The binder covers a mostly helical surface on acetate kinase from Neisseriales. One helix there presents a row of lysines and arginines, another runs from a pair of glutamates into alanines and leucines, and nearby loops complete the site.

Target sequence: MVVCHLGSGASACAIESGKSVASSMGFSAVDGLMMGSRPGYIDPEVILYWQEHEGMGVKDVRRELYKNSGLLGVSGVSADMRELLASDLPEAREAVELFCYRAAREAASLAAAMRGLDGLVFTAGIGEHSAEVRARILQQLSWLGFDLDHAANLAHARRLTAAGSRLPAYVLPTDEEGEMARQAARLL

Starting design, a 67-residue minibinder: HISRAELQELVELAALIRFGSVDGVRDLKDDYPQFRFVQIVANAYLDSGGDKEKARIALRRVLKDYL

Modelled complex:
Amino acid sequence: MVVCHLGSGASACAIESGKSVASSMGFSAVDGLMMGSRPGYIDPEVILYWQEHEGMGVKDVRRELYKNSGLLGVSGVSADMRELLASDLPEAREAVELFCYRAAREAASLAAAMRGLDGLVFTAGIGEHSAEVRARILQQLSWLGFDLDHAANLAHARRLTAAGSRLPAYVLPTDEEGEMARQAARLL
Amino acid sequence: HISRAELQELVELAALIRFGSVDGVRDLKDDYPQFRFVQIVANAYLDSGGDKEKARIALRRVLKDYL
């Protein structure tokens, strides 16, 4: 199973037998999936460019990575997915597209780490409440055998896929504040 | 009760402490004077000269109702 935690902080992990065997979260809380203000993956040459050509010190680079990247950085207008989905701006559409693209790529990468996939779970604010984001991610993964039930998806049903779907997708409610607290405790 | 905004900065603070970034911890502390629990955990780390164990204890104490 791949669990996509799509909230203000975003992560994905591969779960086998109730235990995490791989995760999108890298060395720090800034690495992994694209987030509201943080980039997830970034080409390390961008950091050199900022320092060499923009004259940025470590403090400036840290601020840019933690506060001015991700959905906010790409869109130029918001870190809030609800606002971006409601926006007519091309930059908002691009931010949403990139977010969904990176989430789908990471789910496929975790499936490779497990050498197979039994299904997909969406959790957290975006994962539980955005039918559009879920649909875009599952559409990009349709070649794996996800057959989306669009009515179930719009209704935020627990099961999002048709009965004949090769792979199931689910919504699972989560205590987002509790999960953030547990994440902080695990890091330290 | 800790707001979502403060919980997010506690996650970032934990990561900065994990990697021993004293300057990063100080910067985050200075950026969020209004976040009481961020201040408590950041000060446990900074006032001890960078003792990760003291920071871990402070972090778990402020998060006790979530853990």
């Amino acid at each position: 199973m791949v669990v996509c935690h799509l909230g203000s902080g975003a992560s994905a992990c591969a779960i086998e037998s109730g235990k995490s065997v791989a995760s999108s979260m890298g060395f720090s809380a800034v690495d992994g999936l694209m987030m509201g203000s943080r980039p997830g993956y970034i080409d390390p040459e961008v950091i050199l460019y900022w320092q060499e050509h923009e004259g940025m010190g470590v403090k400036d680079v840290r601020r840019e990575l933690y506060k001015n990247s991700g959905l906010l950085g790409v869109s130029g207008v918001s870190a809030d997915m609800r606002e971006l989905l409601a926006s007519d701006l091309p930059e908002a559409r691009e931010a949403v597209e990139l977010f969904c693209y990176r989430a789908a790529r990471e789910a496929a990468s975790l499936a490779a780490a497990m050498r197979g996939l039994d299904g997909l779970v969406f959790t957290a604010g975006i994962g539980e409440h955005s039918a559009e984001v879920r649909a875009r991610i599952l559409q990009q993964l349709s070649w794996l055998g996800f057959d989306l039930d669009h009515a179930a998806n719009l209704a935020h049903a627990r099961r999002l896929t048709a009965a004949g779907s090769r792979l199931p997708a689910y919504v699972l409610p989560t205590d987002e504040e509790g999960e953030m607290a547990r994440q902080a405790a695990r890091l330290l | 009760h800790i707001s979502r905004a403060e919980l997010q900065e506690l996650v970032e603070l934990a990561a900065l402490i994990r990697f021993g970034s004293v300057d990063g911890v100080r910067d985050l502390k200075d950026d969020y004077p209004q976040f009481r629990f961020v201040q408590i955990v950041a000060n446990a780390y900074l006032d001890s000269g960078g003792d990760k164990e003291k920071a871990r204890i402070a972090l778990r104490r402020v998060l006790k109702d979530y853990l």

All structures and outcomes here are model predictions, untested by experiment. Each variant alters the binder and is compared with the baseline, the best design so far.

Is methionine in place of Gln8, on the binder's first helix, a gain or a loss for binding?

Result: Seemingly neither, by prediction, so the baseline stays. Glutamine rests against the target's Arg38 and Met180, while methionine touches the target's Ser8 instead, apparently an even trade.

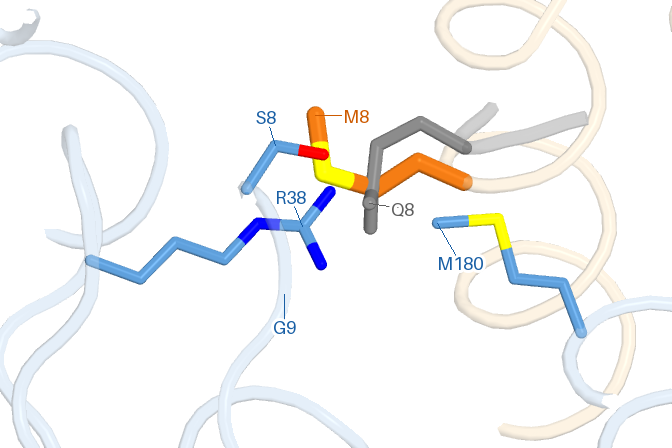
Methionine in place of Gln8 near the target's Ser8, Arg38 and Met180, with the old side chain gray, the new one orange and target residues blue. In every panel, a dashed line is a polar contact in that particular model; the description keeps to bonds found in a majority of the models.

Is aspartate in place of Ala15, further along that helix, likely to hurt the interaction?

Result: No, it is predicted to help, and it enters the baseline. Alanine only grazes the target's Ala29 and Leu187. Aspartate reaches the target's Ser28 and hydrogen-bonds to its Ala29 backbone and Tyr66, probably supplying a polar anchor that a methyl group cannot.

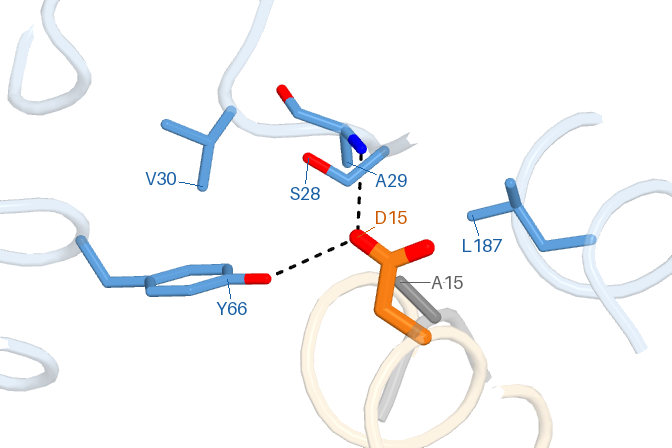
Aspartate in place of Ala15, with the target's Ser28, Ala29, Tyr66 and Leu187.

How does predicted affinity change with tryptophan in place of neighboring Leu16?

Result: It falls sharply, and no reliable binding pose emerges. Leucine only brushes the target's Arg62, but there may be no room for a bulky indole ring.

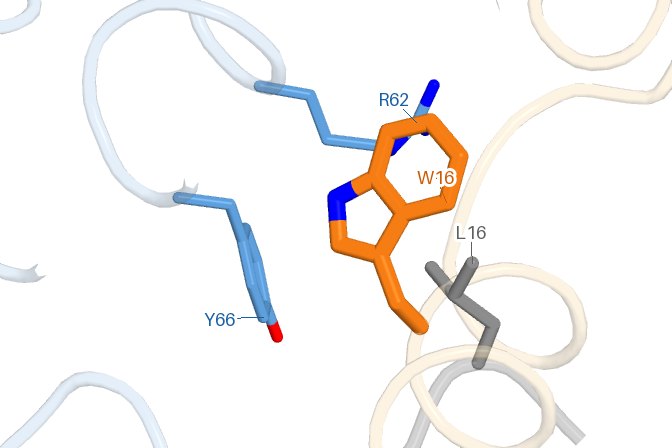
Tryptophan in place of Leu16, overlaid on the baseline pose beside the target's Arg62 and Tyr66.

Is glutamate in place of Asp27, on the second helix, expected to enhance or reduce affinity?

Result: Neither is expected, and aspartate stays. Both acids lie against the target's Lys59 and form a salt bridge with its Arg62, so the extra length seems unimportant.

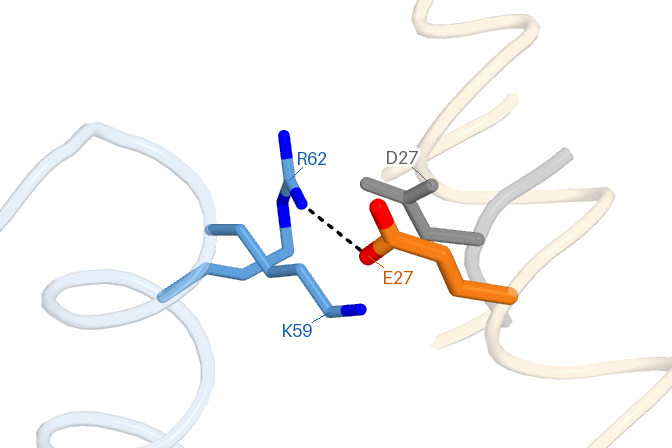
Glutamate in place of Asp27, with the target's Lys59 and Arg62.

Does the binder bind better with isoleucine in place of Val11, midway along the first helix?

Result: Yes, the prediction improves, and isoleucine is kept. Both side chains sit against the target's Met180, Gln183 and Ala184. The added carbon plausibly fills this largely nonpolar patch more snugly.

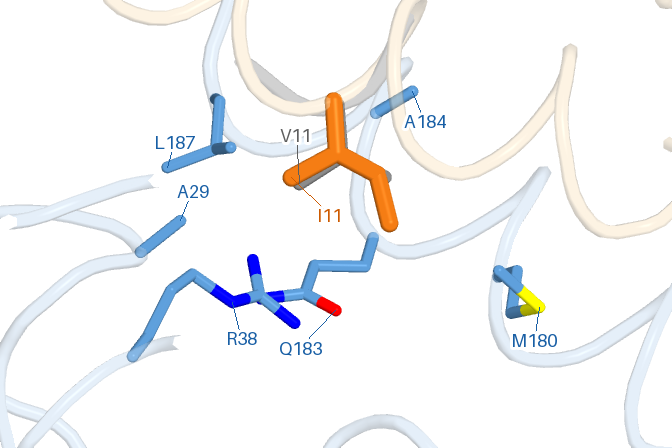
Isoleucine in place of Val11, with the target's Met180, Gln183 and Ala184.

Is valine in place of Arg18, late in the first helix, a gain or a loss?

Result: A large predicted loss, with no dependable pose. Arginine lies against the target's Leu187 and hydrogen-bonds to the backbone of its Phe27 and Leu187. Valine has neither the reach nor the donor groups, which likely explains the drop.

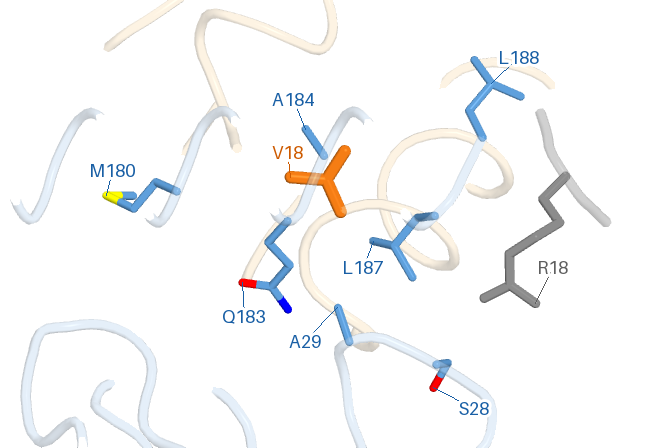
Valine in place of Arg18, overlaid on the baseline pose near the target's Ser28, Ala29 and Leu187.

Would serine in place of Arg61, on the fourth helix, hurt the interaction?

Result: No, predicted binding stays about the same, and the baseline stands. Neither residue makes lasting contact with the target.

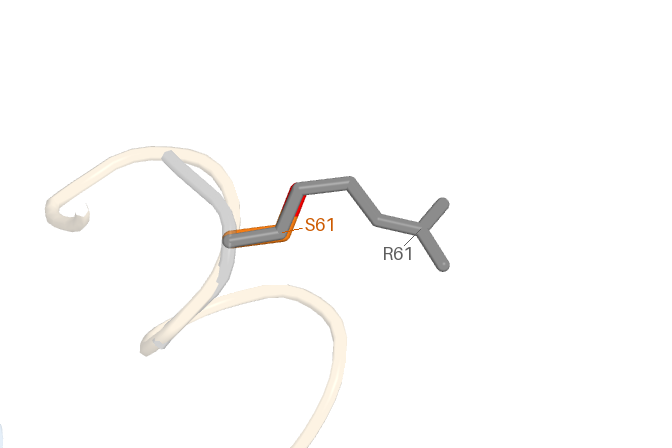
Serine in place of Arg61, with no target residue close enough to draw.

What happens to predicted affinity with arginine in place of Leu7 and glycine in place of Ala14?

Result: It drops steeply, and the model cannot place the binder confidently. Leu7 normally nestles against the target's Glu177, Met180 and Ala181, and Ala14 against its Ala184 and Leu187. Arginine puts a charge into that packing and glycine can loosen a helix, so either could be responsible.

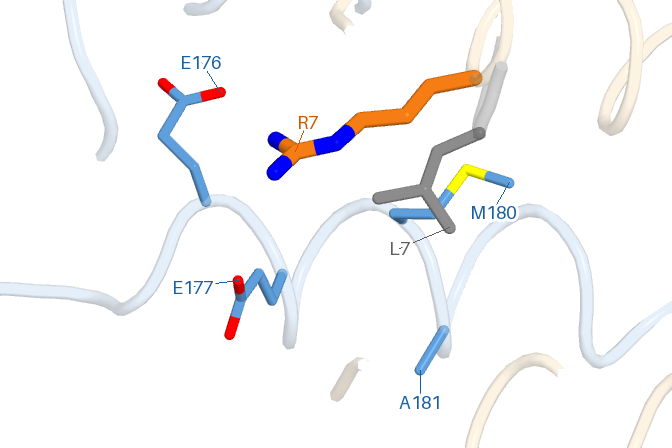
Arginine in place of Leu7, with the target's Glu176, Glu177, Met180 and Ala181.

Should arginine in place of Phe19, at the end of the first helix, enhance or reduce affinity?

Result: It is expected to reduce it. Like phenylalanine, arginine touches the target's Phe27 and Ser28. It also hydrogen-bonds to the target's Tyr66, but the binder's Asp15 loses its own bond to that tyrosine. That exchange or the missing aromatic ring may be the cost.

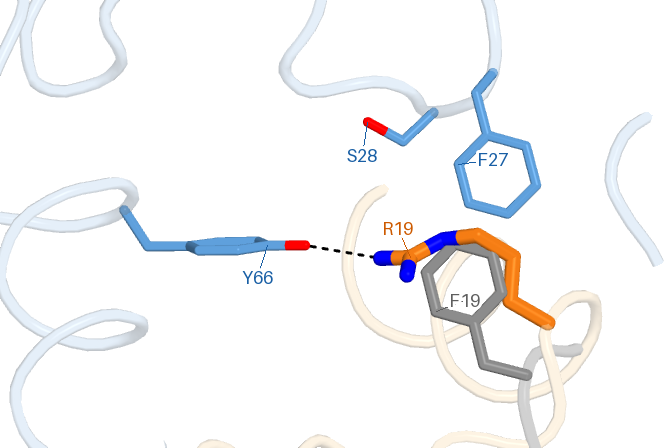
Arginine in place of Phe19, with the target's Phe27, Ser28 and Tyr66.

Is binding better with valine in place of Ile11, glycine in place of Arg18 and leucine in place of Arg60?

Result: No, it is predicted to be far worse, with no trustworthy pose. Valine reverses an earlier gain, and Arg60 only skims the target's Ala185. Losing Arg18's backbone hydrogen bonds is the likeliest cause, given the earlier variant there, though this combination cannot prove it.

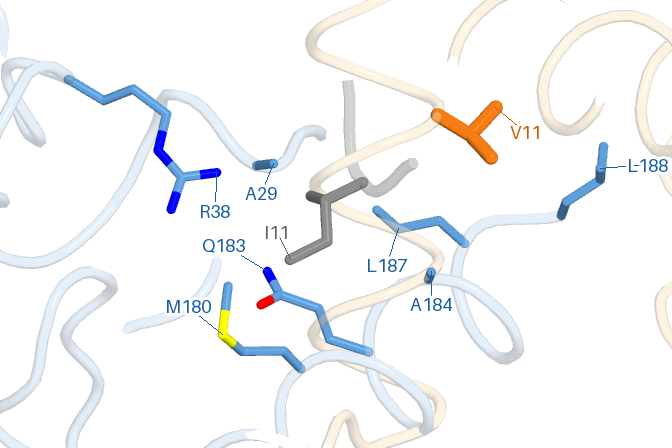
Valine in place of Ile11, overlaid on the baseline pose near the target's Met180, Gln183 and Ala184.

Do arginine in place of Glu9, methionine in place of Ala14 and tyrosine in place of Asp27 add up to a gain or a loss?

Result: A heavy predicted loss, again without a settled pose. Glu9 and Asp27 had formed salt bridges with the target's Lys67 and Lys59, respectively, and methionine may crowd the target's Ala184 and Leu187. The blame cannot be divided among them.

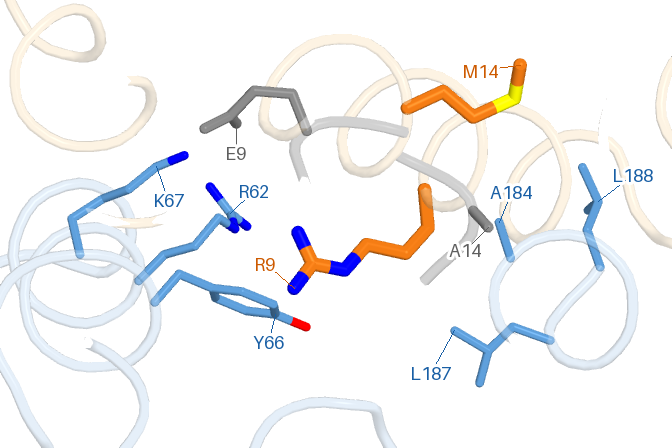
Methionine in place of Ala14 and arginine in place of Glu9, overlaid on the baseline pose near the target's Lys67, Ala184 and Leu187.

Is valine in place of Phe19 likely to hurt the interaction?

Result: Yes, predicted binding weakens. Valine still touches the target's Phe27 but misses its Ser28. With arginine also worse, the position seems to prefer a broad aromatic side chain.

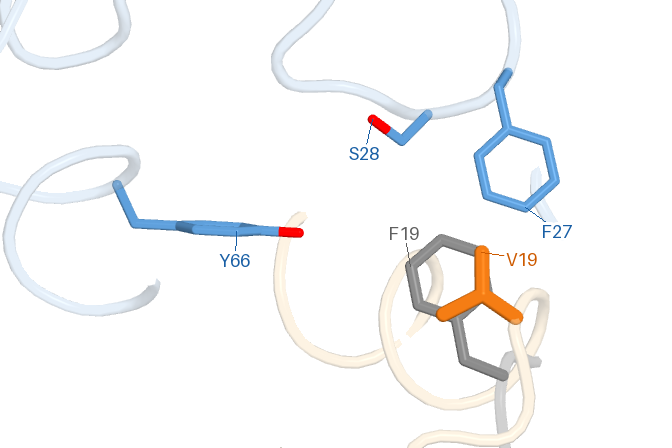
Valine in place of Phe19, with the target's Phe27, Ser28 and Tyr66.

How does predicted affinity respond to serine in place of Gln8 and asparagine in place of Glu9?

Result: It rises, and both join the baseline. Serine gives up glutamine's hydrogen bond to the target's Ser37, while asparagine turns the salt bridge with its Lys67 into a hydrogen bond. Elsewhere, the binder's Asp31 gains salt bridges to the target's Lys59 and Arg63. The shorter side chains may let the binder settle differently, but neither can be credited alone.

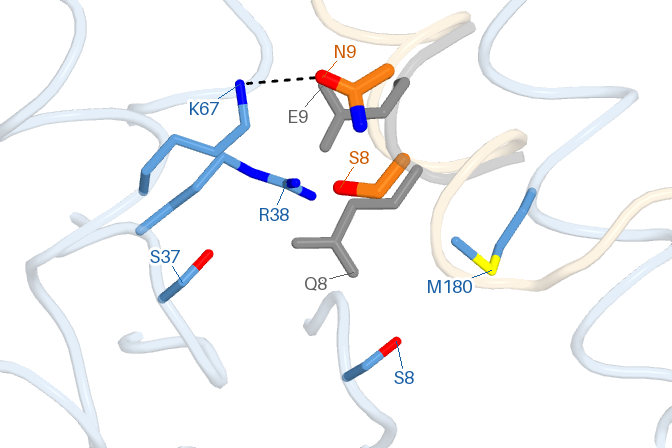
Serine in place of Gln8 and asparagine in place of Glu9, with the target's Ser37, Arg38 and Lys67.

Is aspartate in place of Glu12, on the first helix, expected to enhance or reduce affinity?

Result: Neither is expected, so the baseline holds. Aspartate keeps the contact with the target's Tyr66 and the salt bridge to its Lys67, and adds a bridge to its Arg38. The binder's Asp31 loses its bridge to the target's Lys59, perhaps cancelling the benefit.

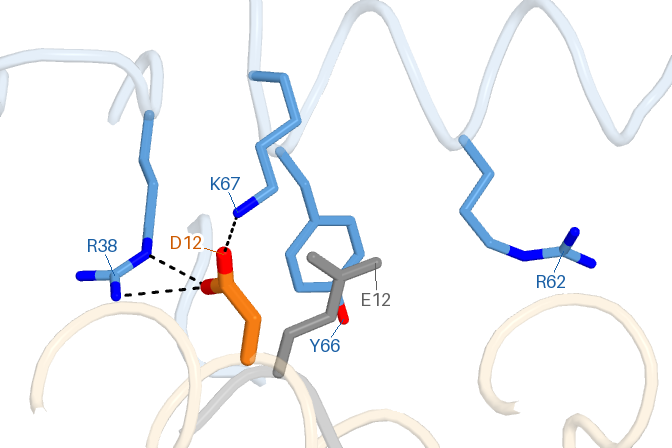
Aspartate in place of Glu12, with the target's Arg38, Tyr66 and Lys67.

Does binding improve with threonine in place of Arg4, aspartate in place of Glu12 and aspartate in place of Ser21?

Result: Yes, predicted binding is better, and all three carry forward. Thr4 still touches the target's Glu176, Glu177 and Met180, though arginine's salt bridges are gone. Asp12 again pairs with the target's Arg38 and Lys67. Asp21, in a loop, forms a salt bridge with the target's Arg62, which serine hardly reached. Since Asp12 alone changed little, the gain probably involves one or both of the others.

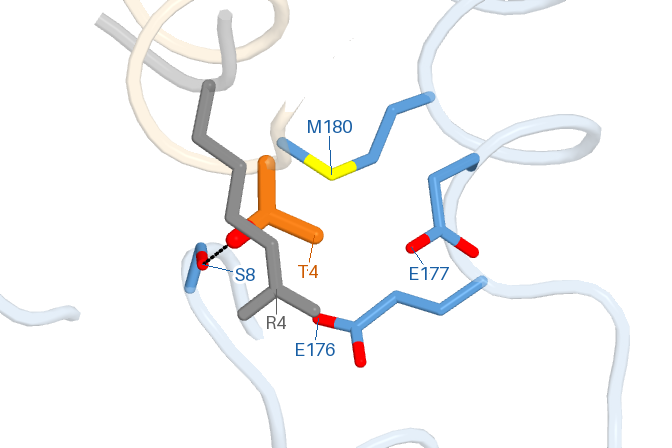
Threonine in place of Arg4, with the target's Glu176, Glu177 and Met180.

Is asparagine in place of Asp15 a gain or a loss?

Result: A large predicted loss. The neutral amide keeps the hydrogen bond to the target's Tyr66 but loses the one to its Ala29 backbone, along with contact with its Ser28 and Leu187. The carboxylate appears to matter.

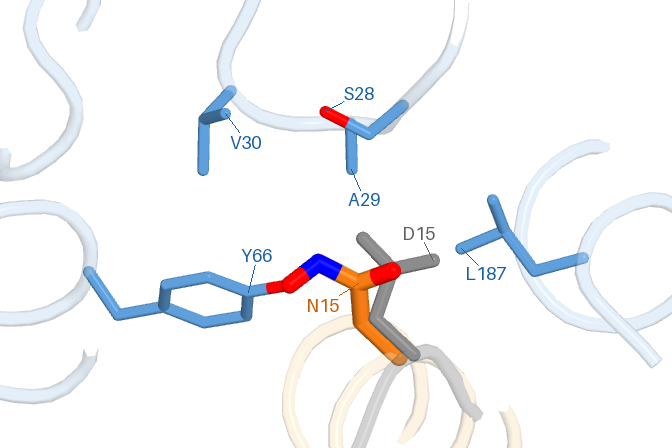
Asparagine in place of Asp15, with the target's Ser28, Ala29, Tyr66 and Leu187.

Would glutamate in place of Asp15 hurt the interaction?

Result: Yes, severely, by prediction. Glutamate keeps aspartate's hydrogen bonds and packing, so its own contacts do not explain the drop. The binder's Arg18 does lose its bond to the target's Leu187 backbone, as it does with asparagine, hinting that position 15 needs the right length as well as charge.

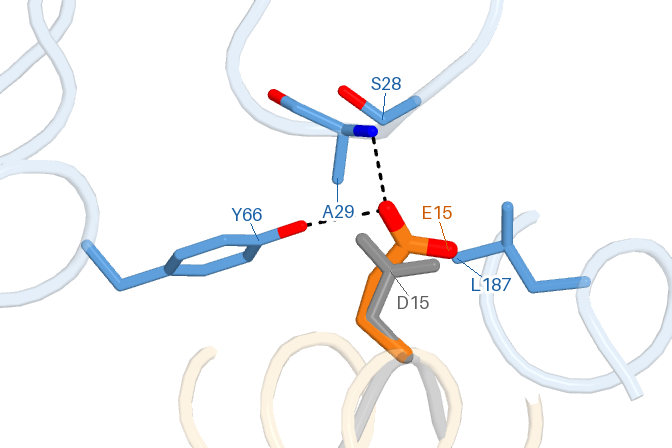
Glutamate in place of Asp15, with the target's Ser28, Ala29, Tyr66 and Leu187.

The best design overall carries Thr4, Ser8, Asn9, Ile11, Asp12, Asp15 and Asp21. It is predicted to bind far better than the starting design, with a confidently modelled interface.

Final sequence: HISTAELSNLIDLADLIRFGDVDGVRDLKDDYPQFRFVQIVANAYLDSGGDKEKARIALRRVLKDYL

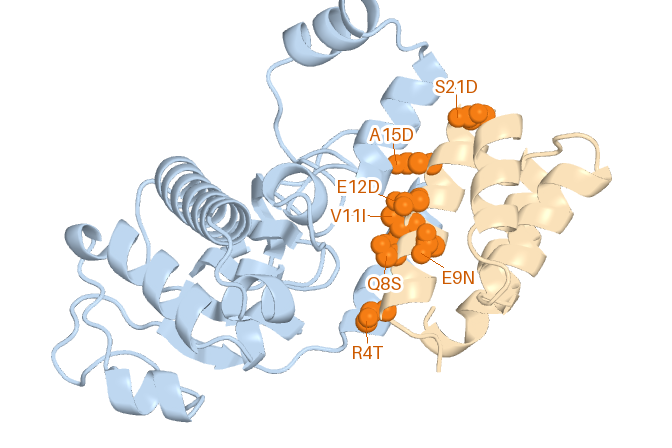
The final complex, with the target pale blue, the binder pale orange and side chains that differ from the start as orange spheres.

For this target, the predictions favor a first helix anchored by aspartate at 15, bonding to the target's Ala29 backbone and Tyr66, and arginine at 18, reaching its Phe27 and Leu187 backbone. They prefer phenylalanine at 19 and isoleucine at 11. The binder's Leu7, Ala14, Leu59 and Leu63 complete the nonpolar packing along the target helix from Met180 to Leu188.

Acids at binder positions 12, 21, 23 and 27 complement the target's Arg38, Lys59, Arg62, Arg63 and Lys67, although an extra salt bridge does not guarantee a predicted gain. Short polar residues suit positions 4, 8 and 9, at least in the combinations tried.

The predictions argue against tryptophan at 16, asparagine or glutamate at 15, and replacing Arg18 or Phe19. Changes at 7 and 14 deserve caution too, though they fared badly only alongside other substitutions.